HC, starting design: VH: QVQLVQSGAEVKKPGASVKVSCKASGYNFLKSNTHWVRQAPGQRLEWMGDILTLDGDTGYNQKFKGRVTITRDTSASTAYMELSSLRSEDTAVYYCARFVWNIFRSWGQGTLVTVSS VL: DIVMTQSPLSLPVTPGEPASISCRSRQSLSDSSSNNYLAWYLQKPGQSPQLLIYKASNRESGVPDRFSGSGSGTDFTLKISRVEAEDVGVYYCFQSAHGPITFGGGTKLEIK
Target, an Hpt domain-containing protein from Bdellovibrionota: MKKMTIRIPSEMADIAPAYLEKRKRDLEGLKDALNRKDFEFISKLAHKTKGTAGGYGFTEMGNLAKALELAAKSGNYAETDEAFGHFHCHVESVEIEAQRFMSGTPRKV

The predicted pose of the binder on its target:
Amino acid sequence: MKKMTIRIPSEMADIAPAYLEKRKRDLEGLKDALNRKDFEFISKLAHKTKGTAGGYGFTEMGNLAKALELAAKSGNYAETDEAFGHFHCHVESVEIEAQRFMSGTPRKV
Amino acid sequence: QVQLVQSGAEVKKPGASVKVSCKASGYNFLKSNTHWVRQAPGQRLEWMGDILTLDGDTGYNQKFKGRVTITRDTSASTAYMELSSLRSEDTAVYYCARFVWNIFRSWGQGTLVTVSS
Amino acid sequence: DIVMTQSPLSLPVTPGEPASISCRSRQSLSDSSSNNYLAWYLQKPGQSPQLLIYKASNRESGVPDRFSGSGSGTDFTLKISRVEAEDVGVYYCFQSAHGPITFGGGTKLEIK
Repeated sequence: MKKMTIRIPSEMADIAPAYLEKRKRDLEGLKDALNRKDFEFISKLAHKTKGTAGGYGFTEMGNLAKALELAAKSGNYAETDEAFGHFHCHVESVEIEAQRFMSGTPRKV
Repeated sequence: QVQLVQSGAEVKKPGASVKVSCKASGYNFLKSNTHWVRQAPGQRLEWMGDILTLDGDTGYNQKFKGRVTITRDTSASTAYMELSSLRSEDTAVYYCARFVWNIFRSWGQGTLVTVSS
Repeated sequence: DIVMTQSPLSLPVTPGEPASISCRSRQSLSDSSSNNYLAWYLQKPGQSPQLLIYKASNRESGVPDRFSGSGSGTDFTLKISRVEAEDVGVYYCFQSAHGPITFGGGTKLEIK
């Protein structure tokens, strides 16, 4: 799997890894919900991710969550399946370089 | 200085619930991850679950699924762990801990919960 | 759950002598960048655990340099070059590579 490295603001660096791990754990529950056509579950979880991901520095994840929420709200299985595929692929490929932010940048010389 | 101060020891009967508090200071509690870990007498440490303060998102060890609820009050800089349907094997010291970069960097002092009839 | 096995379970040591504690996991704790998500904690009598070593070999700030960690993958070691009286307690290895988070069974270090 090709990794996608994301730079996290230093103020979020302490908790961004935990946020990402929780979103990776969500993927199985979302897949199960999609198989059962539980669009309300999908839209609620996607709505929460849309509202929170950007604050942790995961802007693209937030955009994909918005698309997933909209597809789920339409009740269209094919649209929701496609949006979930994009979300799933992105979440699995993300890697964090937050340790670089915490160590700081050499100032001079 | 980073501090996590927990509520005091409790004695409970089987079937009751207990709610342990963990007051944080010396760091940005809003942008923090608080975990709960317990230790029965003479036993290893056992992870129970966690909460992200910013959005209230929780994760639980499946062993405790259905009996543990982790919450927080951002205005009080306090996390809570509630364990229901207590049994004698729930007698343990319960710790809160600050999780940063995949490790527990700071721990509360522990709260002894004794469950006996 | 990832089982973490420590040895020995009890470690009596004469002050000034070295000590070595082993931790083995059933699955690799390494990521693709060779980070090992293995830490060592000391729980002194009557106290909360305190971090000694993170990512297998990095000493936490304020931890004496007589403590060192090594290993990778599934096999890890904590060494104390010269044991002091203040080192008594139970040592736990800890993994955060796989959910749920798990600890080793502990190694009780005692002065004999």

The target belongs to a family of small helical domains that pass phosphoryl groups along bacterial signalling relays. The binder is an antibody Fv, and I number each chain (HC, LC and target) sequentially from its own first residue. Everything below about poses and binding was computed by structure prediction; none of it was measured.

The site is mostly helical and chemically mixed. The target offers a greasy strip (M12, A13, I15, P17, A18, Y19), a basic cluster (K22, R23, K48), acidic residues (E11, D14, E21), and T52 and Y56 on a neighbouring helix. The starting HC covered most of this: K31 paired with E11, D50 with K22, D57 with R23 and K48, and R98 with D14, while L52, L54 and W101 supplied nonpolar contact.

## Trial 1: HC L52R and T58N

L52, in CDR-H2, lay against the target's I15, Y19 and K22. T58, in the same loop, made only slight contact with K22. The double mutant was computed to be strongly unfavorable, so the working design stayed as it was. The model could not place either new side chain reliably. A likely factor is that R52 put a positive charge beside K22 where a greasy side chain had been, though the pair doesn't separate the two mutations.

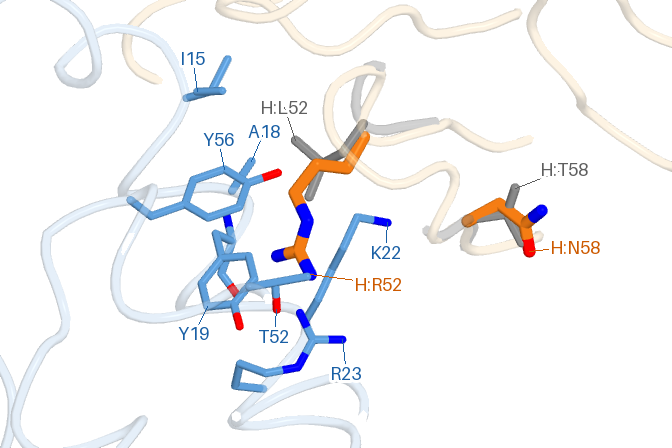
HC L52R and T58N laid onto the earlier design's pose, with the old side chains in gray, the new ones in orange and target residues I15, A18, Y19, K22, R23, T52 and Y56 in blue. Only one of the repeated predictions is pictured each time, with dashes for its possible hydrogen bonds; some don't hold up in repeat predictions, and the text doesn't count them.

## Trial 2: HC D50N and LC G99L

D50 in CDR-H2 formed a salt bridge with the target's K22, and G99 in CDR-L3 just reached R25. Together the two mutations were computed to be unfavorable, and neither was kept. No dependable pose came back. Asparagine is neutral and cannot pair with K22 as aspartate did, which may have contributed, but L99 could be to blame as well.

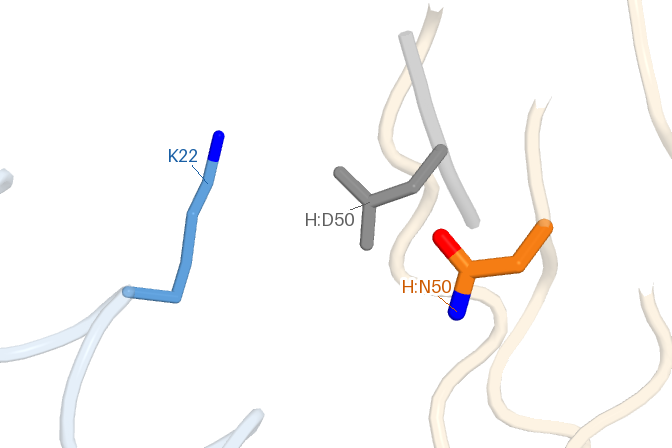
HC D50N, with target residue K22.

## Trial 3: HC D57N

D57, also in CDR-H2, touched the target's K22 and formed salt bridges with R23 and K48. This single mutation was computed to be strongly unfavorable, and D57 stayed. The predicted complex was too uncertain to read new contacts from. The probable reason is simple: N57 is close in size to aspartate but has no negative charge to offer a basic cluster.

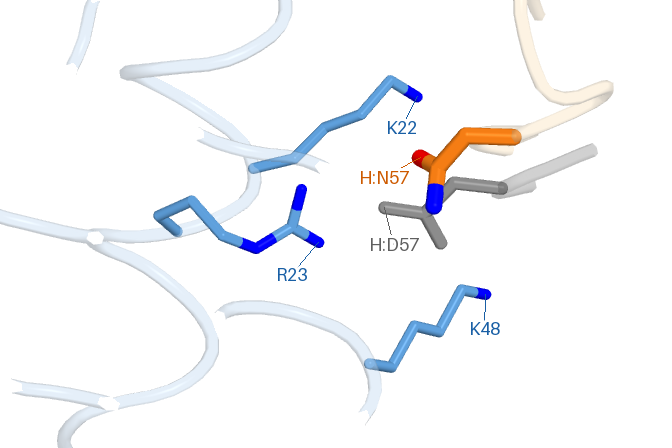
HC D57N, with target residues K22, R23 and K48.

## Trial 4: HC D50E and W101S

D50 still held its salt bridge with the target's K22. W101, in CDR-H3, covered A13, P17 and A98. The pair was computed to be strongly unfavorable and was dropped, again without a trustworthy pose. Serine is far too small to replace tryptophan's nonpolar surface, which may explain much of the loss. What D50E did by itself can't be told from this trial.

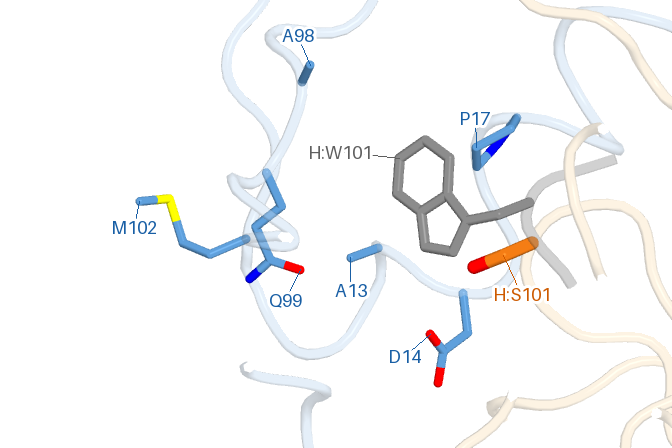
HC W101S, with target residues A13, D14, P17, A98, Q99 and M102.

## Trial 5: HC T58R

T58 was at the edge of the interface, with a faint contact to the target's K22. Changing it to arginine was computed to be neither favorable nor unfavorable, and the working design kept T58. R58 made the same marginal contact with K22, so there was little in the interface to shift the prediction.

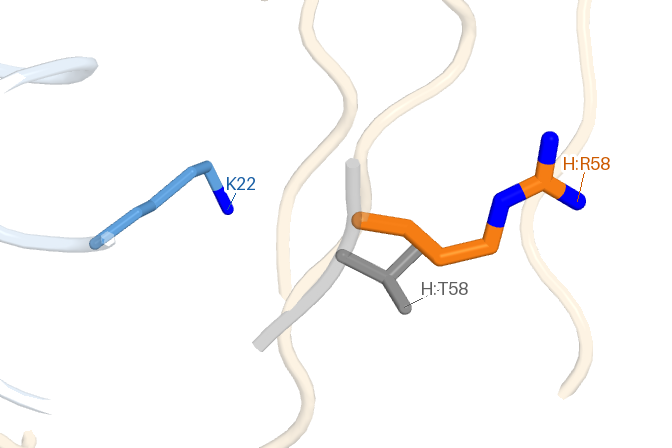
HC T58R, with target residue K22.

## Trial 6: HC N102F and LC S32M

N102 in CDR-H3 had no steady contact with the target, and S32 in CDR-L1 only grazed K3. The combination was computed to be favorable, and both mutations entered the working design. F102 now lay against P17 and M32 against K3. The predicted pose also moved: HC N33 reached A18, and W101 hydrogen-bonded to the backbone of A13. Two larger nonpolar side chains probably buried more surface, but their shares can't be separated.

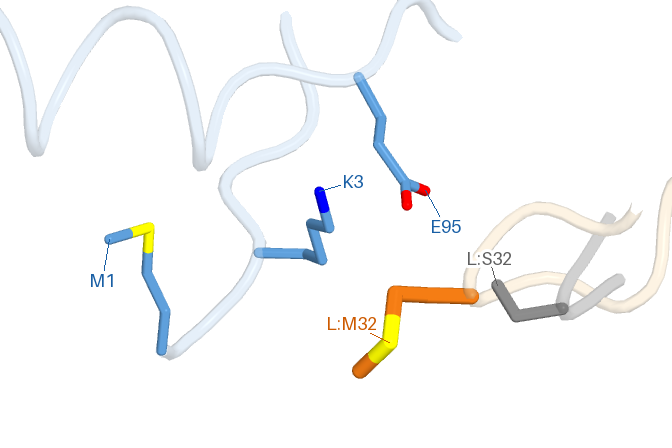
LC S32M, with target residues M1, K3 and E95.

## Trial 7: HC L52F

In the new pose L52 touched the target's I15, Y19, K22 and Y56. Phenylalanine here was computed to be strongly unfavorable, so L52 remained. The model gave no reliable placement for F52. Since the replacement is also nonpolar, greasiness alone can't be what matters; the larger aromatic ring may simply not suit a space that leucine fills.

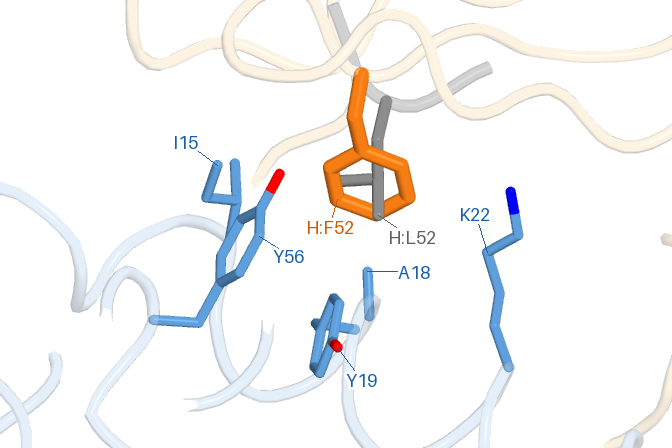
HC L52F, with target residues I15, A18, Y19, K22 and Y56.

## Trial 8: LC A97T

A97 in CDR-L3 came only just within reach of the target's E21. Its change to threonine was computed to make no real difference, and A97 was retained. T97 had no steady contact with the target. Losing so slight a touch would be expected to matter little.

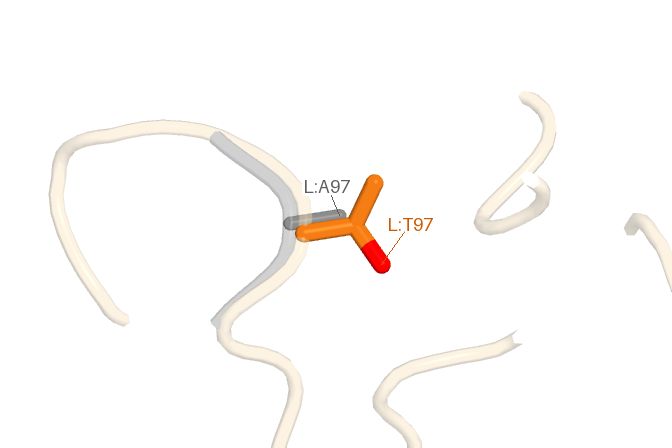
LC A97T, with no target residue close enough to be drawn.

## Trial 9: HC L54Y

L54, in CDR-H2, rested on the target's Y56. The tyrosine mutation was computed to be favorable and was carried forward. Y54 kept Y56 and added M12, while K31 gained a hydrogen bond to the backbone of E11. There were losses too: R98's salt bridge with D14 and W101's contact with A13. The broader aromatic side chain on M12 and Y56 plausibly outweighed them.

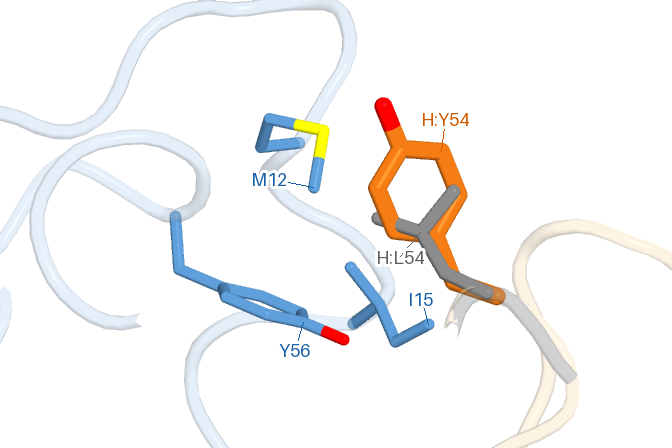
HC L54Y, with target residues M12, I15 and Y56.

## Trial 10: HC D50F and LC S61D

By now D50 formed salt bridges with both K22 and R25 of the target, and also lay against K22. S61 in CDR-L2 had no steady contact. This pair was computed to be strongly unfavorable, and the working design was unchanged. No pose could be trusted. F50 gives up the negative charge facing two basic residues, a reasonable suspect, although S61D was never tested apart from it.

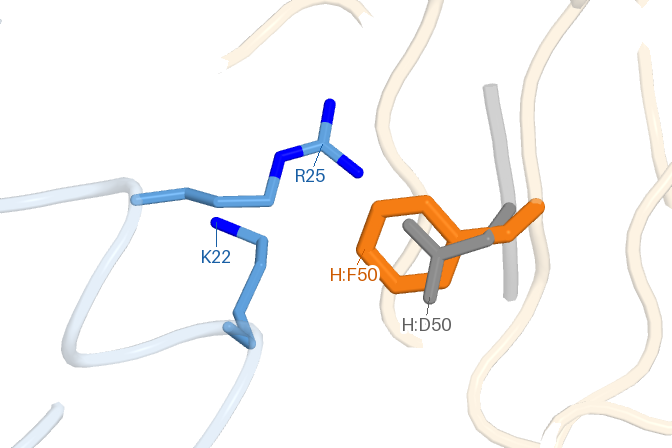
HC D50F, with target residues K22 and R25.

## Trial 11: LC Y37R

Y37 in CDR-L1 made no steady contact with the target. Its mutation to arginine was computed to be favorable and was kept. R37 formed a salt bridge with E21, the likeliest source of the gain. The pose shifted as well: K31 now lay against E11 but lost its hydrogen bond there, Y54 reached G55, and D55 reached T52. Contacts to R25 from HC W47 and D50 disappeared.

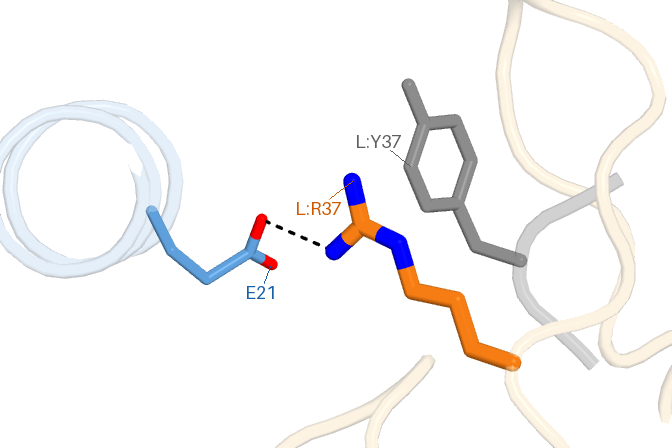
LC Y37R, with target residue E21.

## Trial 12: HC D57E

D57 was bridging the target's R23 and K48 and touching K48. Glutamate in its place was computed to be favorable, and E57 joined the working design. It held the salt bridge with R23 and lay against K22, but gave up K48. The charge was the same and the side chain longer, which may have let it use the basic cluster better.

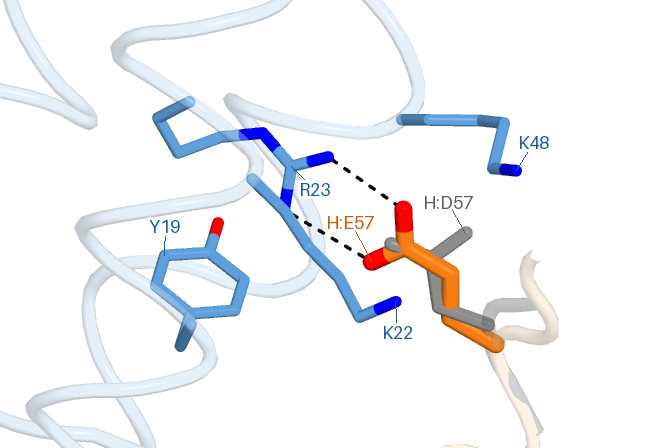
HC D57E, with target residues Y19, K22, R23 and K48.

## Trial 13: HC D55F

D55 in CDR-H2 touched the target's T52 and Y56 and hydrogen-bonded to Y56. The phenylalanine mutation was computed to be unfavorable, and D55 stayed. F55 still covered T52 and Y56 but lost the hydrogen bond, even as E57 picked up a salt bridge with K48. Losing a negative charge near a basic cluster may have counted against it.

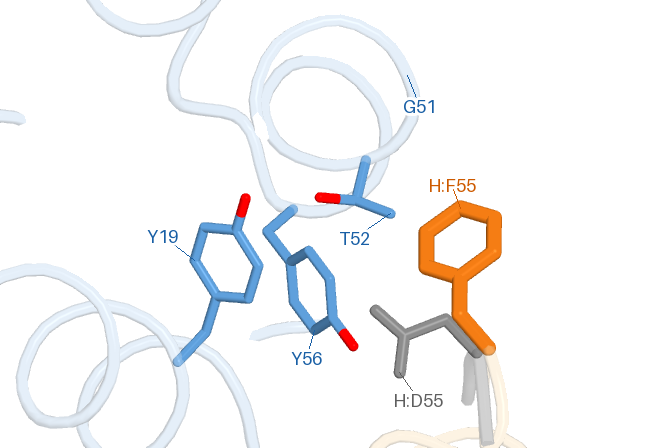
HC D55F, with target residues Y19, G51, T52 and Y56.

## Trial 14: HC G59I

G59, at the end of CDR-H2, hardly contacted the target's K22. Isoleucine was computed to be strongly unfavorable here, and glycine was retained. I59 actually gained contact with K22, while N33 lost A18. The added bulk may have disturbed the fit, but the contacts alone don't account for so large a drop.

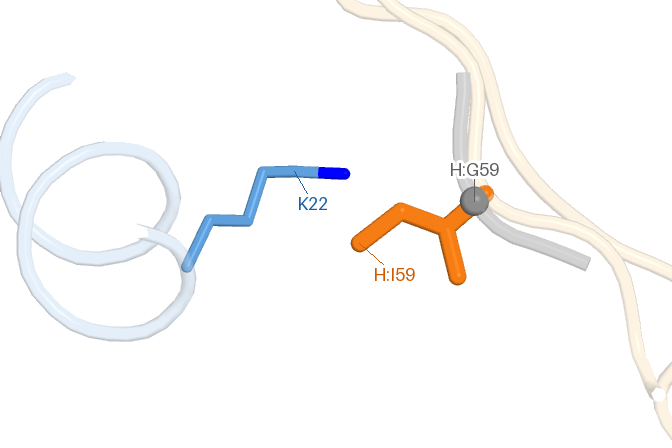
HC G59I, with target residue K22.

## Trial 15: HC D55S

This mutation returned to D55, with its contacts to the target's T52 and Y56 and its hydrogen bond to Y56. Serine was computed to be strongly unfavorable, so D55 was kept again. Yet S55 preserved those contacts and added a hydrogen bond from its own backbone to Y56. L52 gained Y56, and N33 lost A18. The contacts don't explain the result; the missing negative charge, common to both D55 variants, is only a tentative reason.

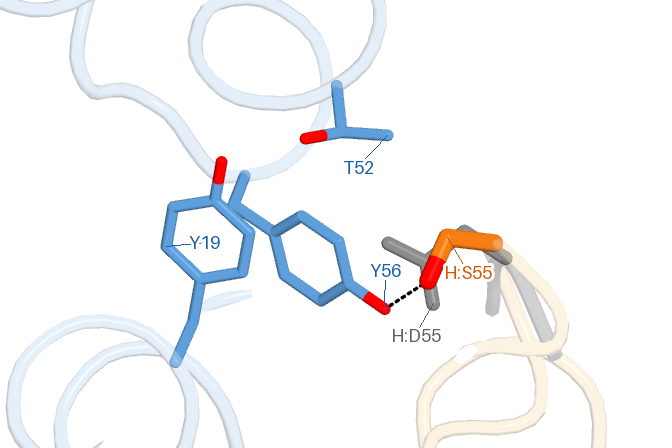
HC D55S, with target residues Y19, T52 and Y56.

## Trial 16: HC K31R

K31 in CDR-H1 lay against the target's E11 and M12. Arginine was computed to be about as favorable as lysine, and K31 stayed. R31 touched the same two residues, and E57 gained contact with K48. With the positive charge conserved beside E11, an even result makes sense.

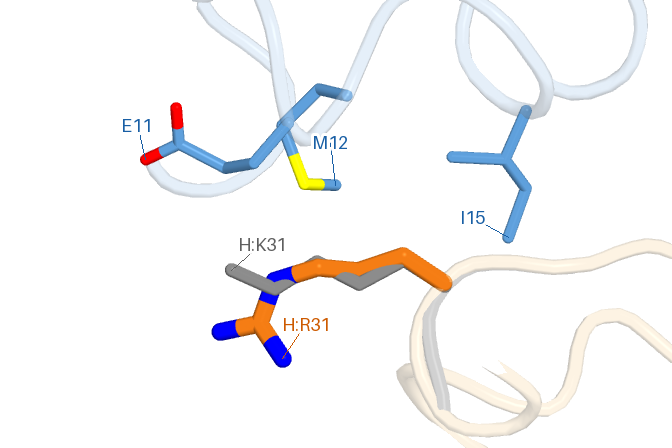
HC K31R, with target residues E11, M12 and I15.

## Trial 17: HC F102P

F102 was in contact with the target's P17 and E21. Proline was computed to be unfavorable, and F102 remained. P102 had no steady contact, and W101 lost both its hydrogen bond to the backbone of A13 and its contact with I96. The smaller side chain, with no aromatic ring, probably couldn't cover the same surface.

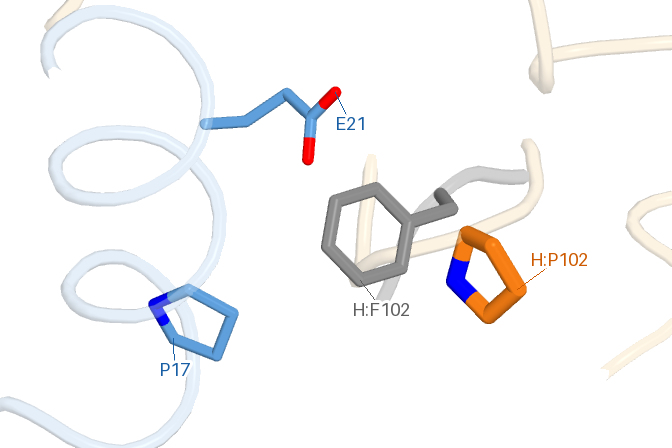
HC F102P, with target residues P17 and E21.

## Trial 18: HC Y54L and V100Y

Y54 touched the target's M12, G55 and Y56, and V100 in CDR-H3 touched D14. The double mutant was computed to be strongly unfavorable, and neither mutation was adopted. L54 kept only Y56, while Y100 added A13 to D14. L52, F99 and W101 gained contacts, but K31 lost E11 and D55 lost T52 and Y56. Less aromatic surface at 54 may be part of it; V100Y's share is unknown.

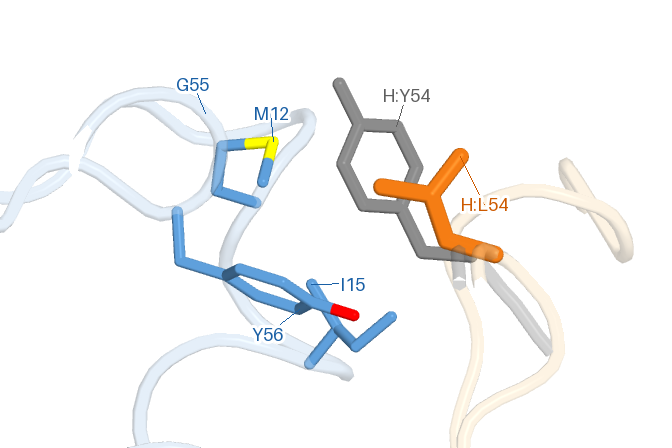
HC Y54L, with target residues M12, I15, G55 and Y56.

## The final design

The best design overall was the one standing after trial 12, with HC L54Y, D57E and N102F and LC S32M and Y37R. It was computed to be far more favorable than the start.

Final design: VH: QVQLVQSGAEVKKPGASVKVSCKASGYNFLKSNTHWVRQAPGQRLEWMGDILTYDGETGYNQKFKGRVTITRDTSASTAYMELSSLRSEDTAVYYCARFVWFIFRSWGQGTLVTVSS VL: DIVMTQSPLSLPVTPGEPASISCRSRQSLSDMSSNNRLAWYLQKPGQSPQLLIYKASNRESGVPDRFSGSGSGTDFTLKISRVEAEDVGVYYCFQSAHGPITFGGGTKLEIK

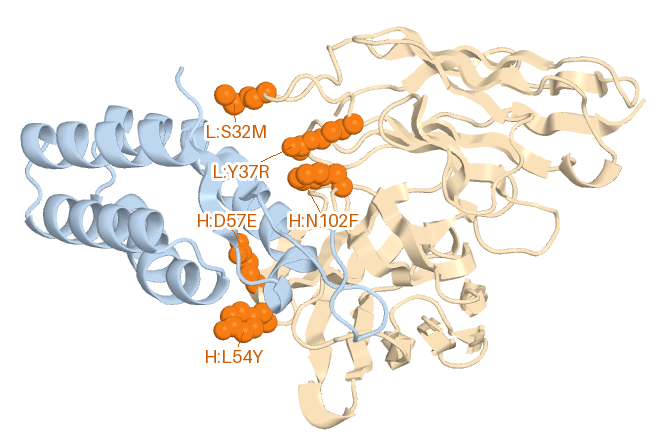
The whole final complex, with the target in pale blue, the binder in pale orange and the side chains that differ from the start as orange spheres.

## What this target wants from a binder

The predictions favor negative charge from CDR-H2 against the basic cluster. At HC 57, glutamate did better than aspartate, and neutral asparagine did badly. Aspartate at 50 pairs with K22 and looks worth keeping, but every change there came with a second mutation. Aspartate at 55 also outdid phenylalanine and serine, for reasons the contacts leave unclear.

For the greasy strip, the predictions favor leucine at HC 52, not phenylalanine or, in a paired test, arginine. Tyrosine suits 54, where it spans M12 and Y56. In CDR-H3, keep W101 over A13, P17 and I96, though its only replacement was tested alongside D50E, and keep an aromatic at 102 against P17.

Positive charge belongs opposite the target's acids: lysine or arginine at HC 31 near E11, and arginine at LC 37 for E21. Methionine at LC 32 arrived with N102F, so its own value is unproven. Avoid bulk at HC G59, and expect little from HC T58R or LC A97T.